# Design review: a nanobody against a DUF4399 domain-containing protein

The target is a DUF4399 domain-containing protein, and the sequence used may represent one domain of it.

Target sequence: MLKATILTASLSAFALPAFADNHDHGDQMAMRTPAPEGAEVYLISPADGATVSNPMTFRFGARGIGIAPAGIDASDTGHHHLLINVDPEEVDFSQSLPSDDRHRHFGGGQTEATLELPAGTHTFMLVMGDHFHIPHDPPIMSQPITVTVE

Starting nanobody (VHH): EVQLVESGGGLVQPGGSLTLSCAASGFTQSSKEMAWYRQAPGKKRELVAGISYSGRTKYMDSVKGRFTISRDNAKNSVYLQMNSLRAEDTAVYYCATEIPIDPNDPDPETQILWGQGTLVTVSS

Co-folded model of the target and the binder:
């Protein structure tokens, strides 16, 4: 052990230790991306309580954060995820959001979407995801809205 | 056809090492974020490591310092070097990326493309 310690002590200028804190922080990102102060996401349309017919068009808004395609690791960016009939308490903010009929990914950075949904009442919520589809810390998410589809 | 094919899994003793490989076909992986996930029996699939197309990496806390994600653009492949393996690292490991649902859509909704997985068993 002492030999290995002696071997690495002179190396401490780089790969390892003391600036390992700085080194790790410089080369690796935390699992969750910090949310920019004041970042918001919201549905521009449809409005809460609206009645719509298919095909229905969503318009996504964002404030205080840039919109970038998935895979772009630029600072202070993300892309919209539309959650359909998902209880906010179900969301695991520590992992990538699922990709399924209830968790729609807009990884091209698009801010409009046209979908067809079954007739009935649905809830919708936006969550911003980083380049690995992980919600920011703290989460950037809209209030759920309720929309009736005819 | 787009796909991801993992390889390199196997049985290894605690403290051992394995290198997992993920070959991409039907798309160029160097322009995308690539990730390794794992799923242990009875648990949810979890993100282990990710690499952005600019080369930045993320790791789950329990694997930092032991696992290294990397890519080889010439081989259109992504790797996970796993060192100092522990019993809790036993899982099926999956390579993943995001692709368009409809590649012909000029403004596509996207989905996660998974490989078939490769089993890593860490047992004495």
């Amino acid at each position: 052990m002492l030999k290995a310690t002696i071997l690495t002590a002179s190396l401490s200028a780089f790969a390892l230790p003391a600036f390992a804190d700085n080194h790790d922080h410089g080369d690796q990102m935390a699992m969750r991306t910090p949310a920019p102060e004041g970042a918001e996401v919201y549905l521009i349309s449809p409005a809460d309580g609206a009645t719509v017919s298919n095909p229905m068009t969503f318009r996504f808004g964002a404030r205080g954060i840039g919109i970038a395609p998935a895979g772009i690791d630029a600072s202070d960016t993300g892309h919209h995820h539309l959650l359909i009939n998902v209880d906010p308490e179900e969301v695991d903010f520590s992992q990538s959001l699922p990709s399924d009929d209830r968790h729609r990914h807009f990884g091209g950075g698009q801010t409009e979407a046209t979908l067809e949904l079954p007739a009935g009442t649905h809830t919708f919520m936006l969550v911003m995801g980083d380049h690995f589809h992980i919600p920011h810390d703290p989460p950037i998410m809209s209030q759920p809205i309720t929309v009736t589809v005819e | 056809e787009v796909q991801l094919v993992e390889s390199g899994g196997g049985l290894v003793q605690p403290g051992g090492s394995l290198t997992l490989s993920c070959a991409a076909s039907g798309f160029t992986q160097s322009s995308k974020e690539m990730a390794w996930y794992r799923q242990a029996p009875g648990k949810k699939r979890e993100l282990v490591a990710g690499i952005s197309y600019s080369g930045r990496t993320k790791y789950m806390d329990s694997v930092k310092g032991r696992f290294t994600i990397s890519r080889d653009n010439a081989k259109n492949s992504v790797y996970l070097q796993m060192n100092s393996l522990r019993a809790e690292d036993t899982a099926v490991y999956y390579c993943a990326t995001e692709i368009p649902i409809d590649p012909n859509d000029p403004d596509p909704e996207t989905q996660i493309l998974w490989g078939q997985g490769t089993l890593v068993t860490v047992s004495s």

The site consists mostly of target loops, including G26–T33, A70–D73 and D130–I134, with R104 and H105 contributed by a strand. Numbering is sequential along each chain and follows no antibody scheme. All structures and binding effects here are computed, not measured. Each mutant is built on and compared with the baseline, the best design so far.

## Y53I

Binder Y53, in CDR2, rests against target G71 and I72. The Y53I form is predicted to grip the target far more tightly and becomes the baseline. Isoleucine keeps both contacts and adds a main-chain hydrogen bond with target G71. A more compact side chain probably lets the two backbones approach.

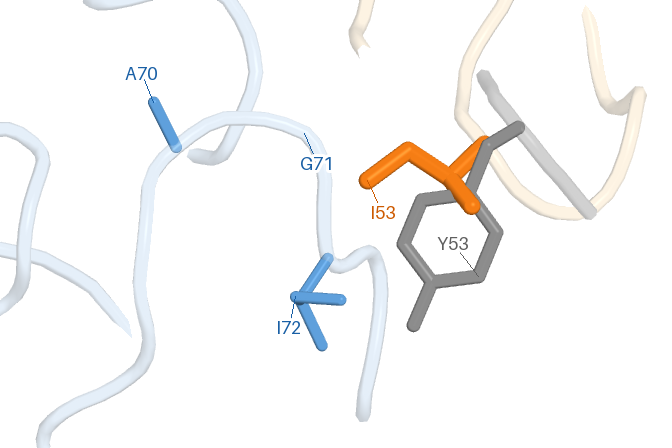
Y53I beside target A70, G71 and I72, with the old side chain gray, the new one orange and target residues blue. Here and below, any dashes link polar atoms that lie close in one sampled model; the text goes by what most predictions agree on, which may be fewer bonds.

## E98Q and E109D

In CDR3, E98 hydrogen-bonds to target H105 and touches H133, while E109 contacts target F106 and forms a salt bridge with R104. This mutant shows a large predicted affinity loss and is dropped. Q98 bonds to both histidines, and D109 keeps the salt bridge but stops packing against target R104. Shorter reach at 109 or lost charge at 98 could be responsible.

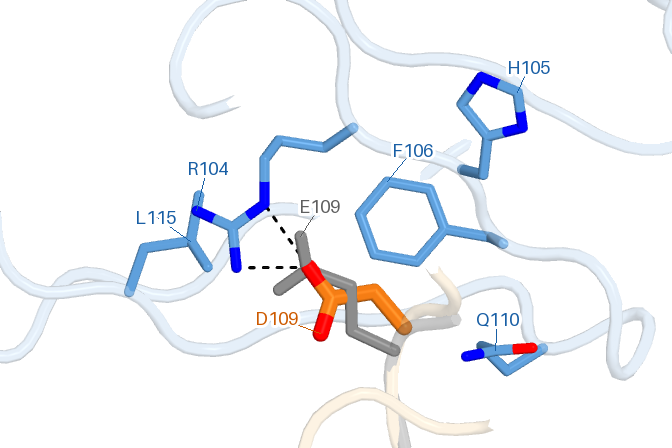
E109D with target R104, H105, F106, Q110 and L115.

## S52A and S54G

Both CDR2 serines hydrogen-bond to target D73. With S52A and S54G, the binder is expected to rank alongside the baseline, which stays. Both bonds disappear and little contact remains at either position, suggesting that these hydroxyls add little net stability.

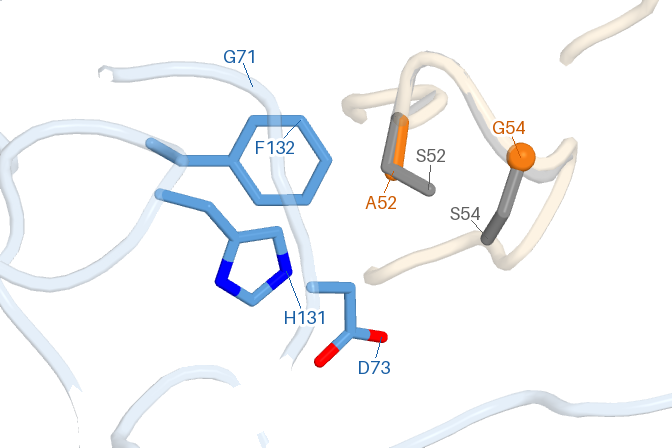
S52A and S54G near target G71, D73, H131 and F132, with the old binder overlaid on the new pose.

## P108S

P108, in CDR3, hydrogen-bonds through its backbone to target Q110. The P108S mutant is predicted to associate more readily and is carried forward. The bond persists and no contact is added, so contacts do not explain the gain. Removing the proline ring may let the loop relax.

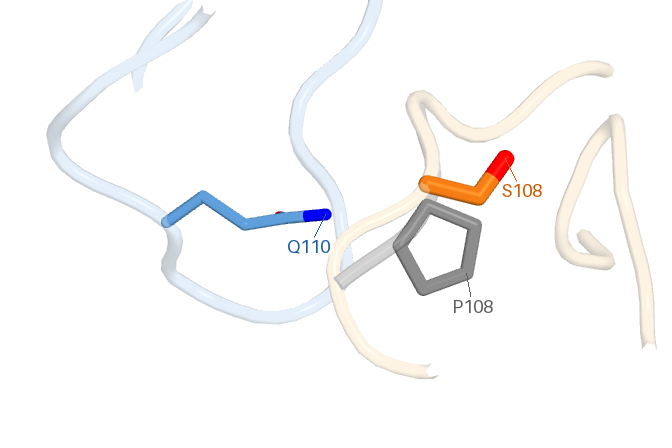
P108S beside target Q110.

## E33Y

E33, in CDR1, lies against target A70, G71 and F132. Computed binding for E33Y is essentially unchanged, and the baseline stands. Tyrosine trades target G71 for H133 while several CDR2 contacts lapse, so gains and losses may cancel.

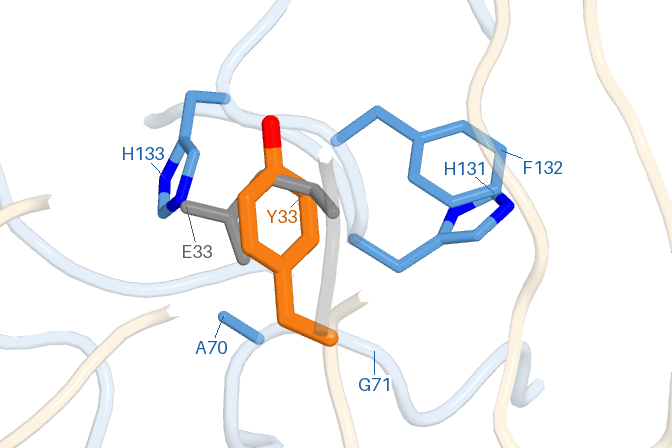
E33Y among target A70, G71, H131, F132 and H133.

## E33Q and R56P

E33 touches target A70, G71 and F132, while R56, in CDR2, meets target M29 and pairs with D73. The E33Q/R56P form is predicted to grip less tightly and is set aside. Q33 bonds to target H133, but the salt bridge goes, as do the backbone bonds from binder T57 to target D27 and M29. Proline may distort CDR2, though neither edit is isolated.

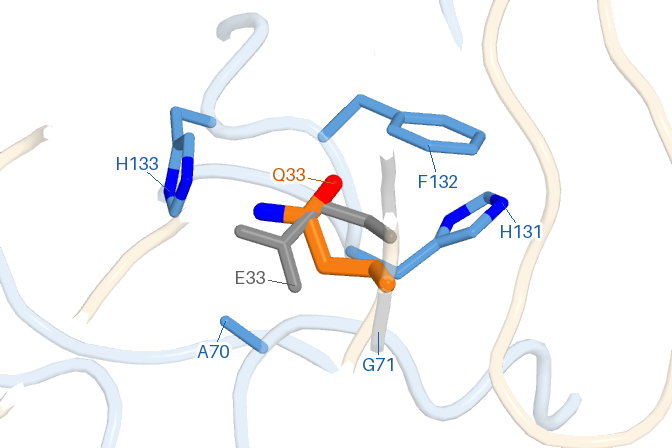
E33Q with target A70, G71, H131, F132 and H133.

## G50I and T57H

In CDR2, G50 only grazes target F132, and T57 pairs its backbone with target D27 and M29. Predicted affinity falls steeply, so neither edit is kept. I50 presses on target F132, H57 has no lasting contact, and the binder shifts position. Bulk at 50 may crowd the phenylalanine, although T57H could also contribute.

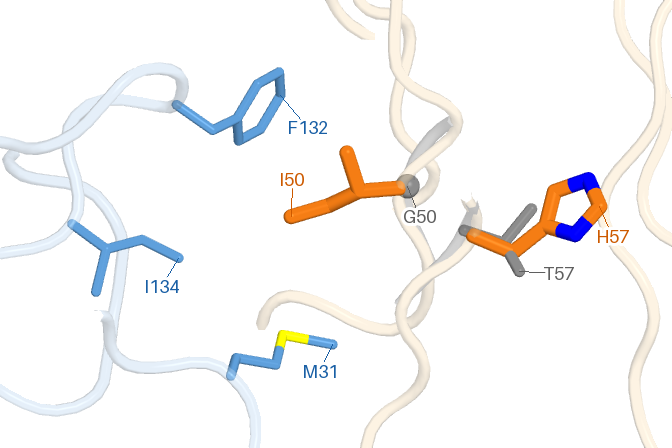
G50I and T57H near target M31, F132 and I134, with the old binder overlaid on the new pose.

## E98R and I112P

E98 engages target H105 and H133. I112, also in CDR3, touches target S99 and H105 and bonds to S99 through its backbone. With E98R and I112P, predicted binding ranks far below the baseline. The pose moves, R98 bonds to target S99, and P112 retains only its packing there. Both the charge reversal and proline's missing amide hydrogen are plausible causes.

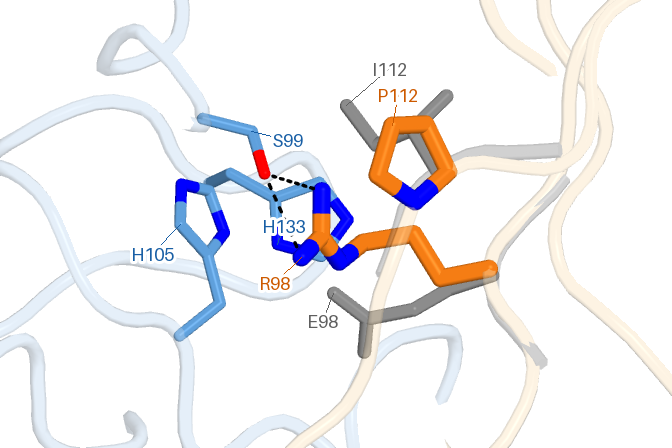
E98R and I112P near target S99, H105 and H133, with the old binder overlaid on the new pose.

## I53V and S108Y

I53 sits against target G71 and I72, and the S108 backbone bonds to target Q110. The double mutant is expected to associate less readily and is not retained. Valine preserves isoleucine's contacts and tyrosine adds packing against target Q110, so the contacts leave the loss unexplained.

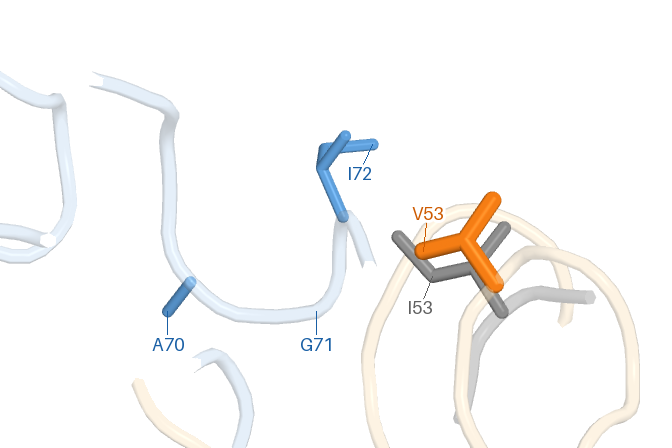
I53V beside target A70, G71 and I72.

## R56G

R56 touches target M29 and forms a salt bridge with D73. Modelled binding for R56G is about the same, and arginine stays. Glycine gives up both interactions, while contacts appear elsewhere, including binder S52 with target F132. The salt bridge seems dispensable, perhaps because these compensate.

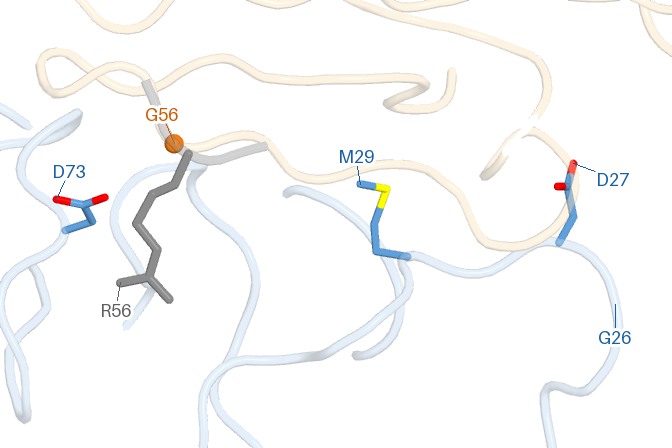
R56G with target G26, D27, M29 and D73.

## Q29F

Binder Q29, in CDR1, has no persistent contact with the target. The Q29F form is predicted to grip about as tightly as the baseline, which is kept. Phenylalanine also stays clear of the target, probably explaining the tolerance.

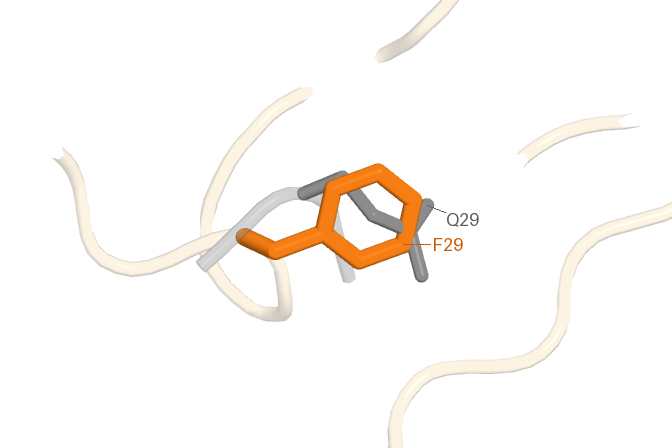
Q29F, with no target residue near enough to draw.

## G55F and Y59L

In CDR2, G55 brushes target D27 and Y59 leans on target Q28. The mutant gives predicted affinity parity and is not adopted. F55 finds no stable partner and L59 keeps the contact with target Q28, which apparently needs no aromatic ring.

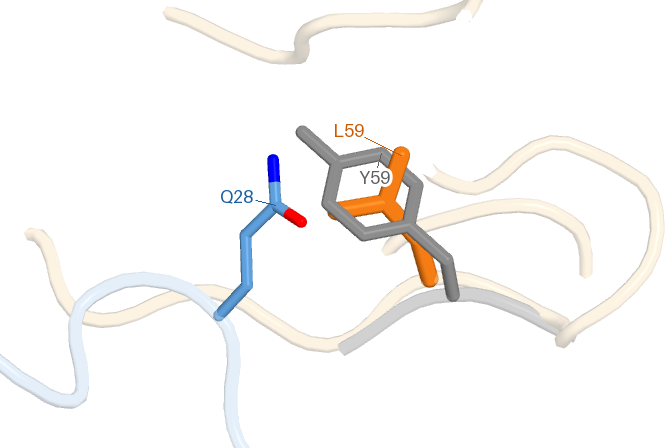
Y59L beside target Q28.

## T110V

T110, in CDR3, pairs its main chain with target H105, and its hydroxyl bonds to the target backbone at H105 and G107. With T110V, the binder is expected to rank far below the baseline, so threonine stays. Valine keeps the main-chain pairing but cannot make the hydroxyl's bonds, and binder I112 loses its bond to target S99. Since the two side chains are similar in size and shape, the hydroxyl is probably what matters.

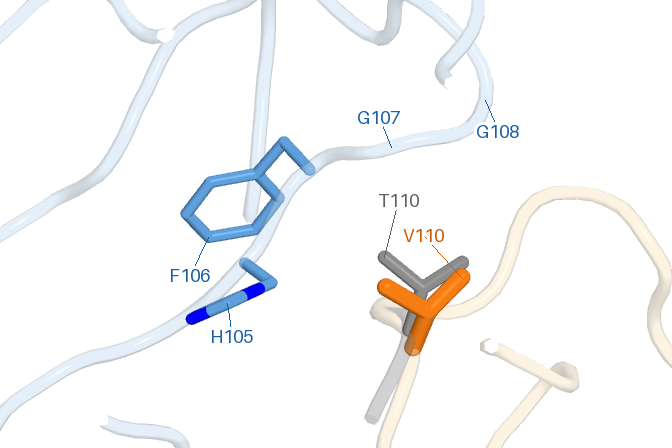
T110V against target H105, F106, G107 and G108.

## G50V and I53L

G50 lightly contacts target F132, while I53 bonds to target G71 and rests on G71 and I72. This mutant is predicted to associate much less readily and is discarded. V50 packs against target F132, and L53 loses both the backbone bond and the contact with target I72. Crowding at 50, altered branching at 53, or both may be at fault.

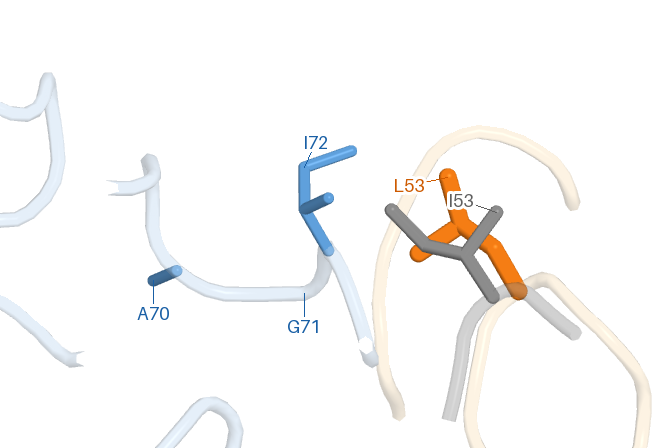
I53L with target A70, G71 and I72.

## E98D

E98 bonds to target H105 and lies against H133. Computed binding for E98D is effectively unchanged, leaving the baseline in place. The shorter acid keeps only the contact with target H133, so the hydrogen bond appears unnecessary, at least when the charge is preserved.

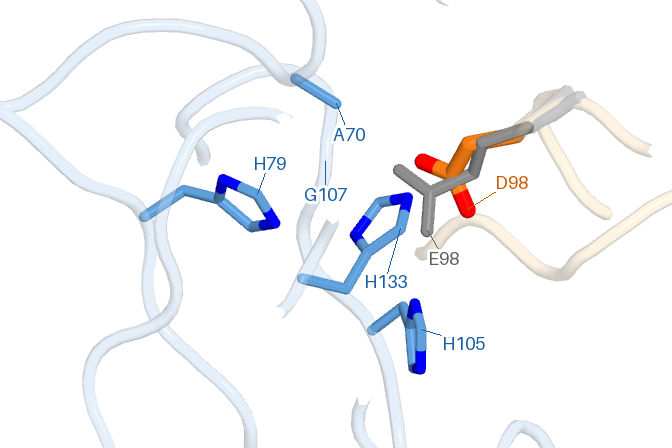
E98D among target A70, H79, H105, G107 and H133.

## D107Q

Binder D107, in CDR3, bonds through its backbone to target Q110. The D107Q form is predicted to hold the target about as tightly and is not taken forward. Glutamine only skims target Q110, suggesting that neither the bond nor the charge contributes much.

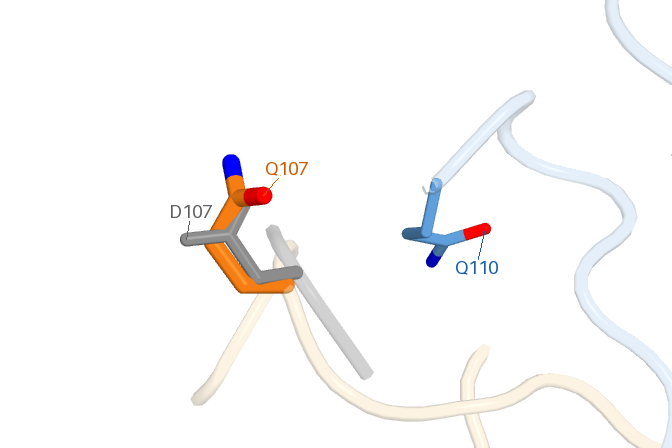
D107Q beside target Q110.

## Q29F and E33Y

These CDR1 edits replace Q29, which lacks a steady partner, and E33, which touches target A70, G71 and F132. The pair yields a predicted affinity gain and becomes the baseline. The pose shifts, and Y33 covers all three target residues while also packing against and hydrogen-bonding to H133. F29 remains out of contact. Neither edit helps alone, so F29 may indirectly favor a loop shape that seats the tyrosine better.

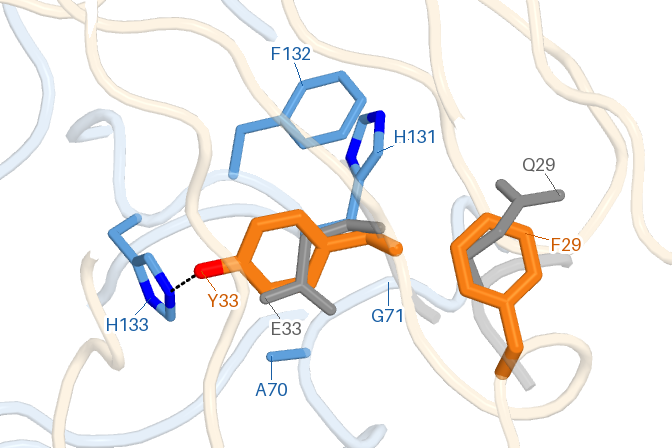
Q29F and E33Y, with target A70, G71, H131, F132 and H133.

## I53V

I53 still pairs its backbone with target G71 and touches G71 and I72. With I53V, predicted binding ranks alongside the baseline, and isoleucine stays. Valine, also β-branched, reproduces these contacts. This points to S108Y as the likelier cause of the I53V/S108Y loss, though the baseline has since changed.

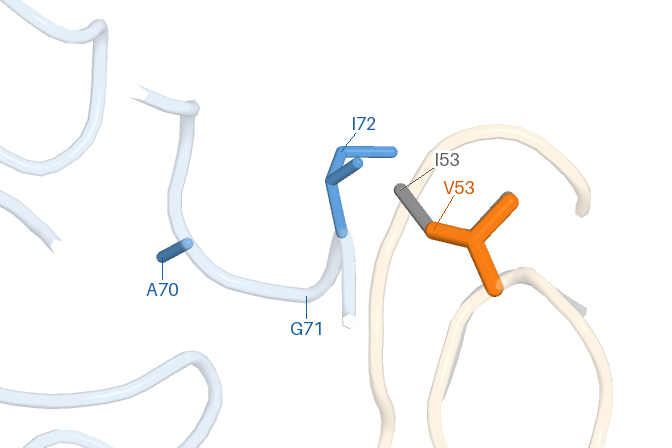
I53V against target A70, G71 and I72.

## Y53I, P108S, Q29F and E33Y together

The best design carries these four edits. It is predicted to bind far better than the start, with a confidently modelled interface.

Final sequence: EVQLVESGGGLVQPGGSLTLSCAASGFTFSSKYMAWYRQAPGKKRELVAGISISGRTKYMDSVKGRFTISRDNAKNSVYLQMNSLRAEDTAVYYCATEIPIDPNDPDSETQILWGQGTLVTVSS

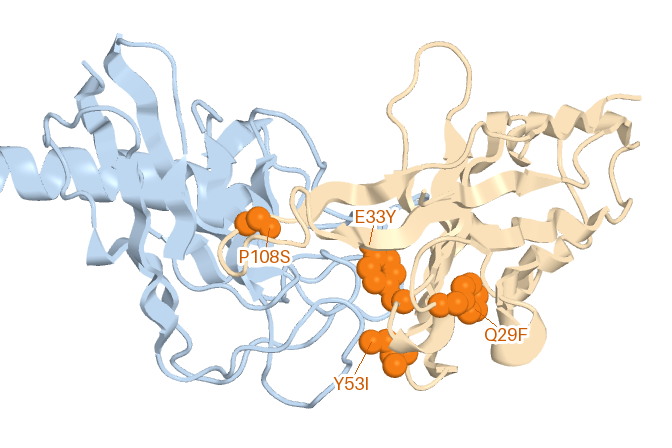
The final complex, with the target pale blue, the binder pale orange and the side chains that differ from the start as orange spheres.

The predictions favor a binder that fits closely against this target's backbone. That means a compact, β-branched hydrophobic residue at 53 against target G71 and I72, and threonine at 110 to bond with target H105 and G107. They also favor serine at 108 and, when accompanied by F29, tyrosine at 33 spanning target A70, G71, F132 and H133.

Either acid serves at binder position 98. E109 and I112 are worth keeping, although each is changed only in a double mutant. Binder Y37, L47 and K58 also carry contacts, including a salt bridge from K58 to target D130, but their importance is untested. Positions 52, 54, 55, 56, 59 and 107 each tolerate at least one substitution.

The predictions argue most directly against removing the hydroxyl at 110. On the weaker evidence of paired edits, they also discourage bulk at 50 or 108, leucine at 53, histidine at 57, proline at 56 or 112, loss of the negative charge at 98, and a shorter acid at 109.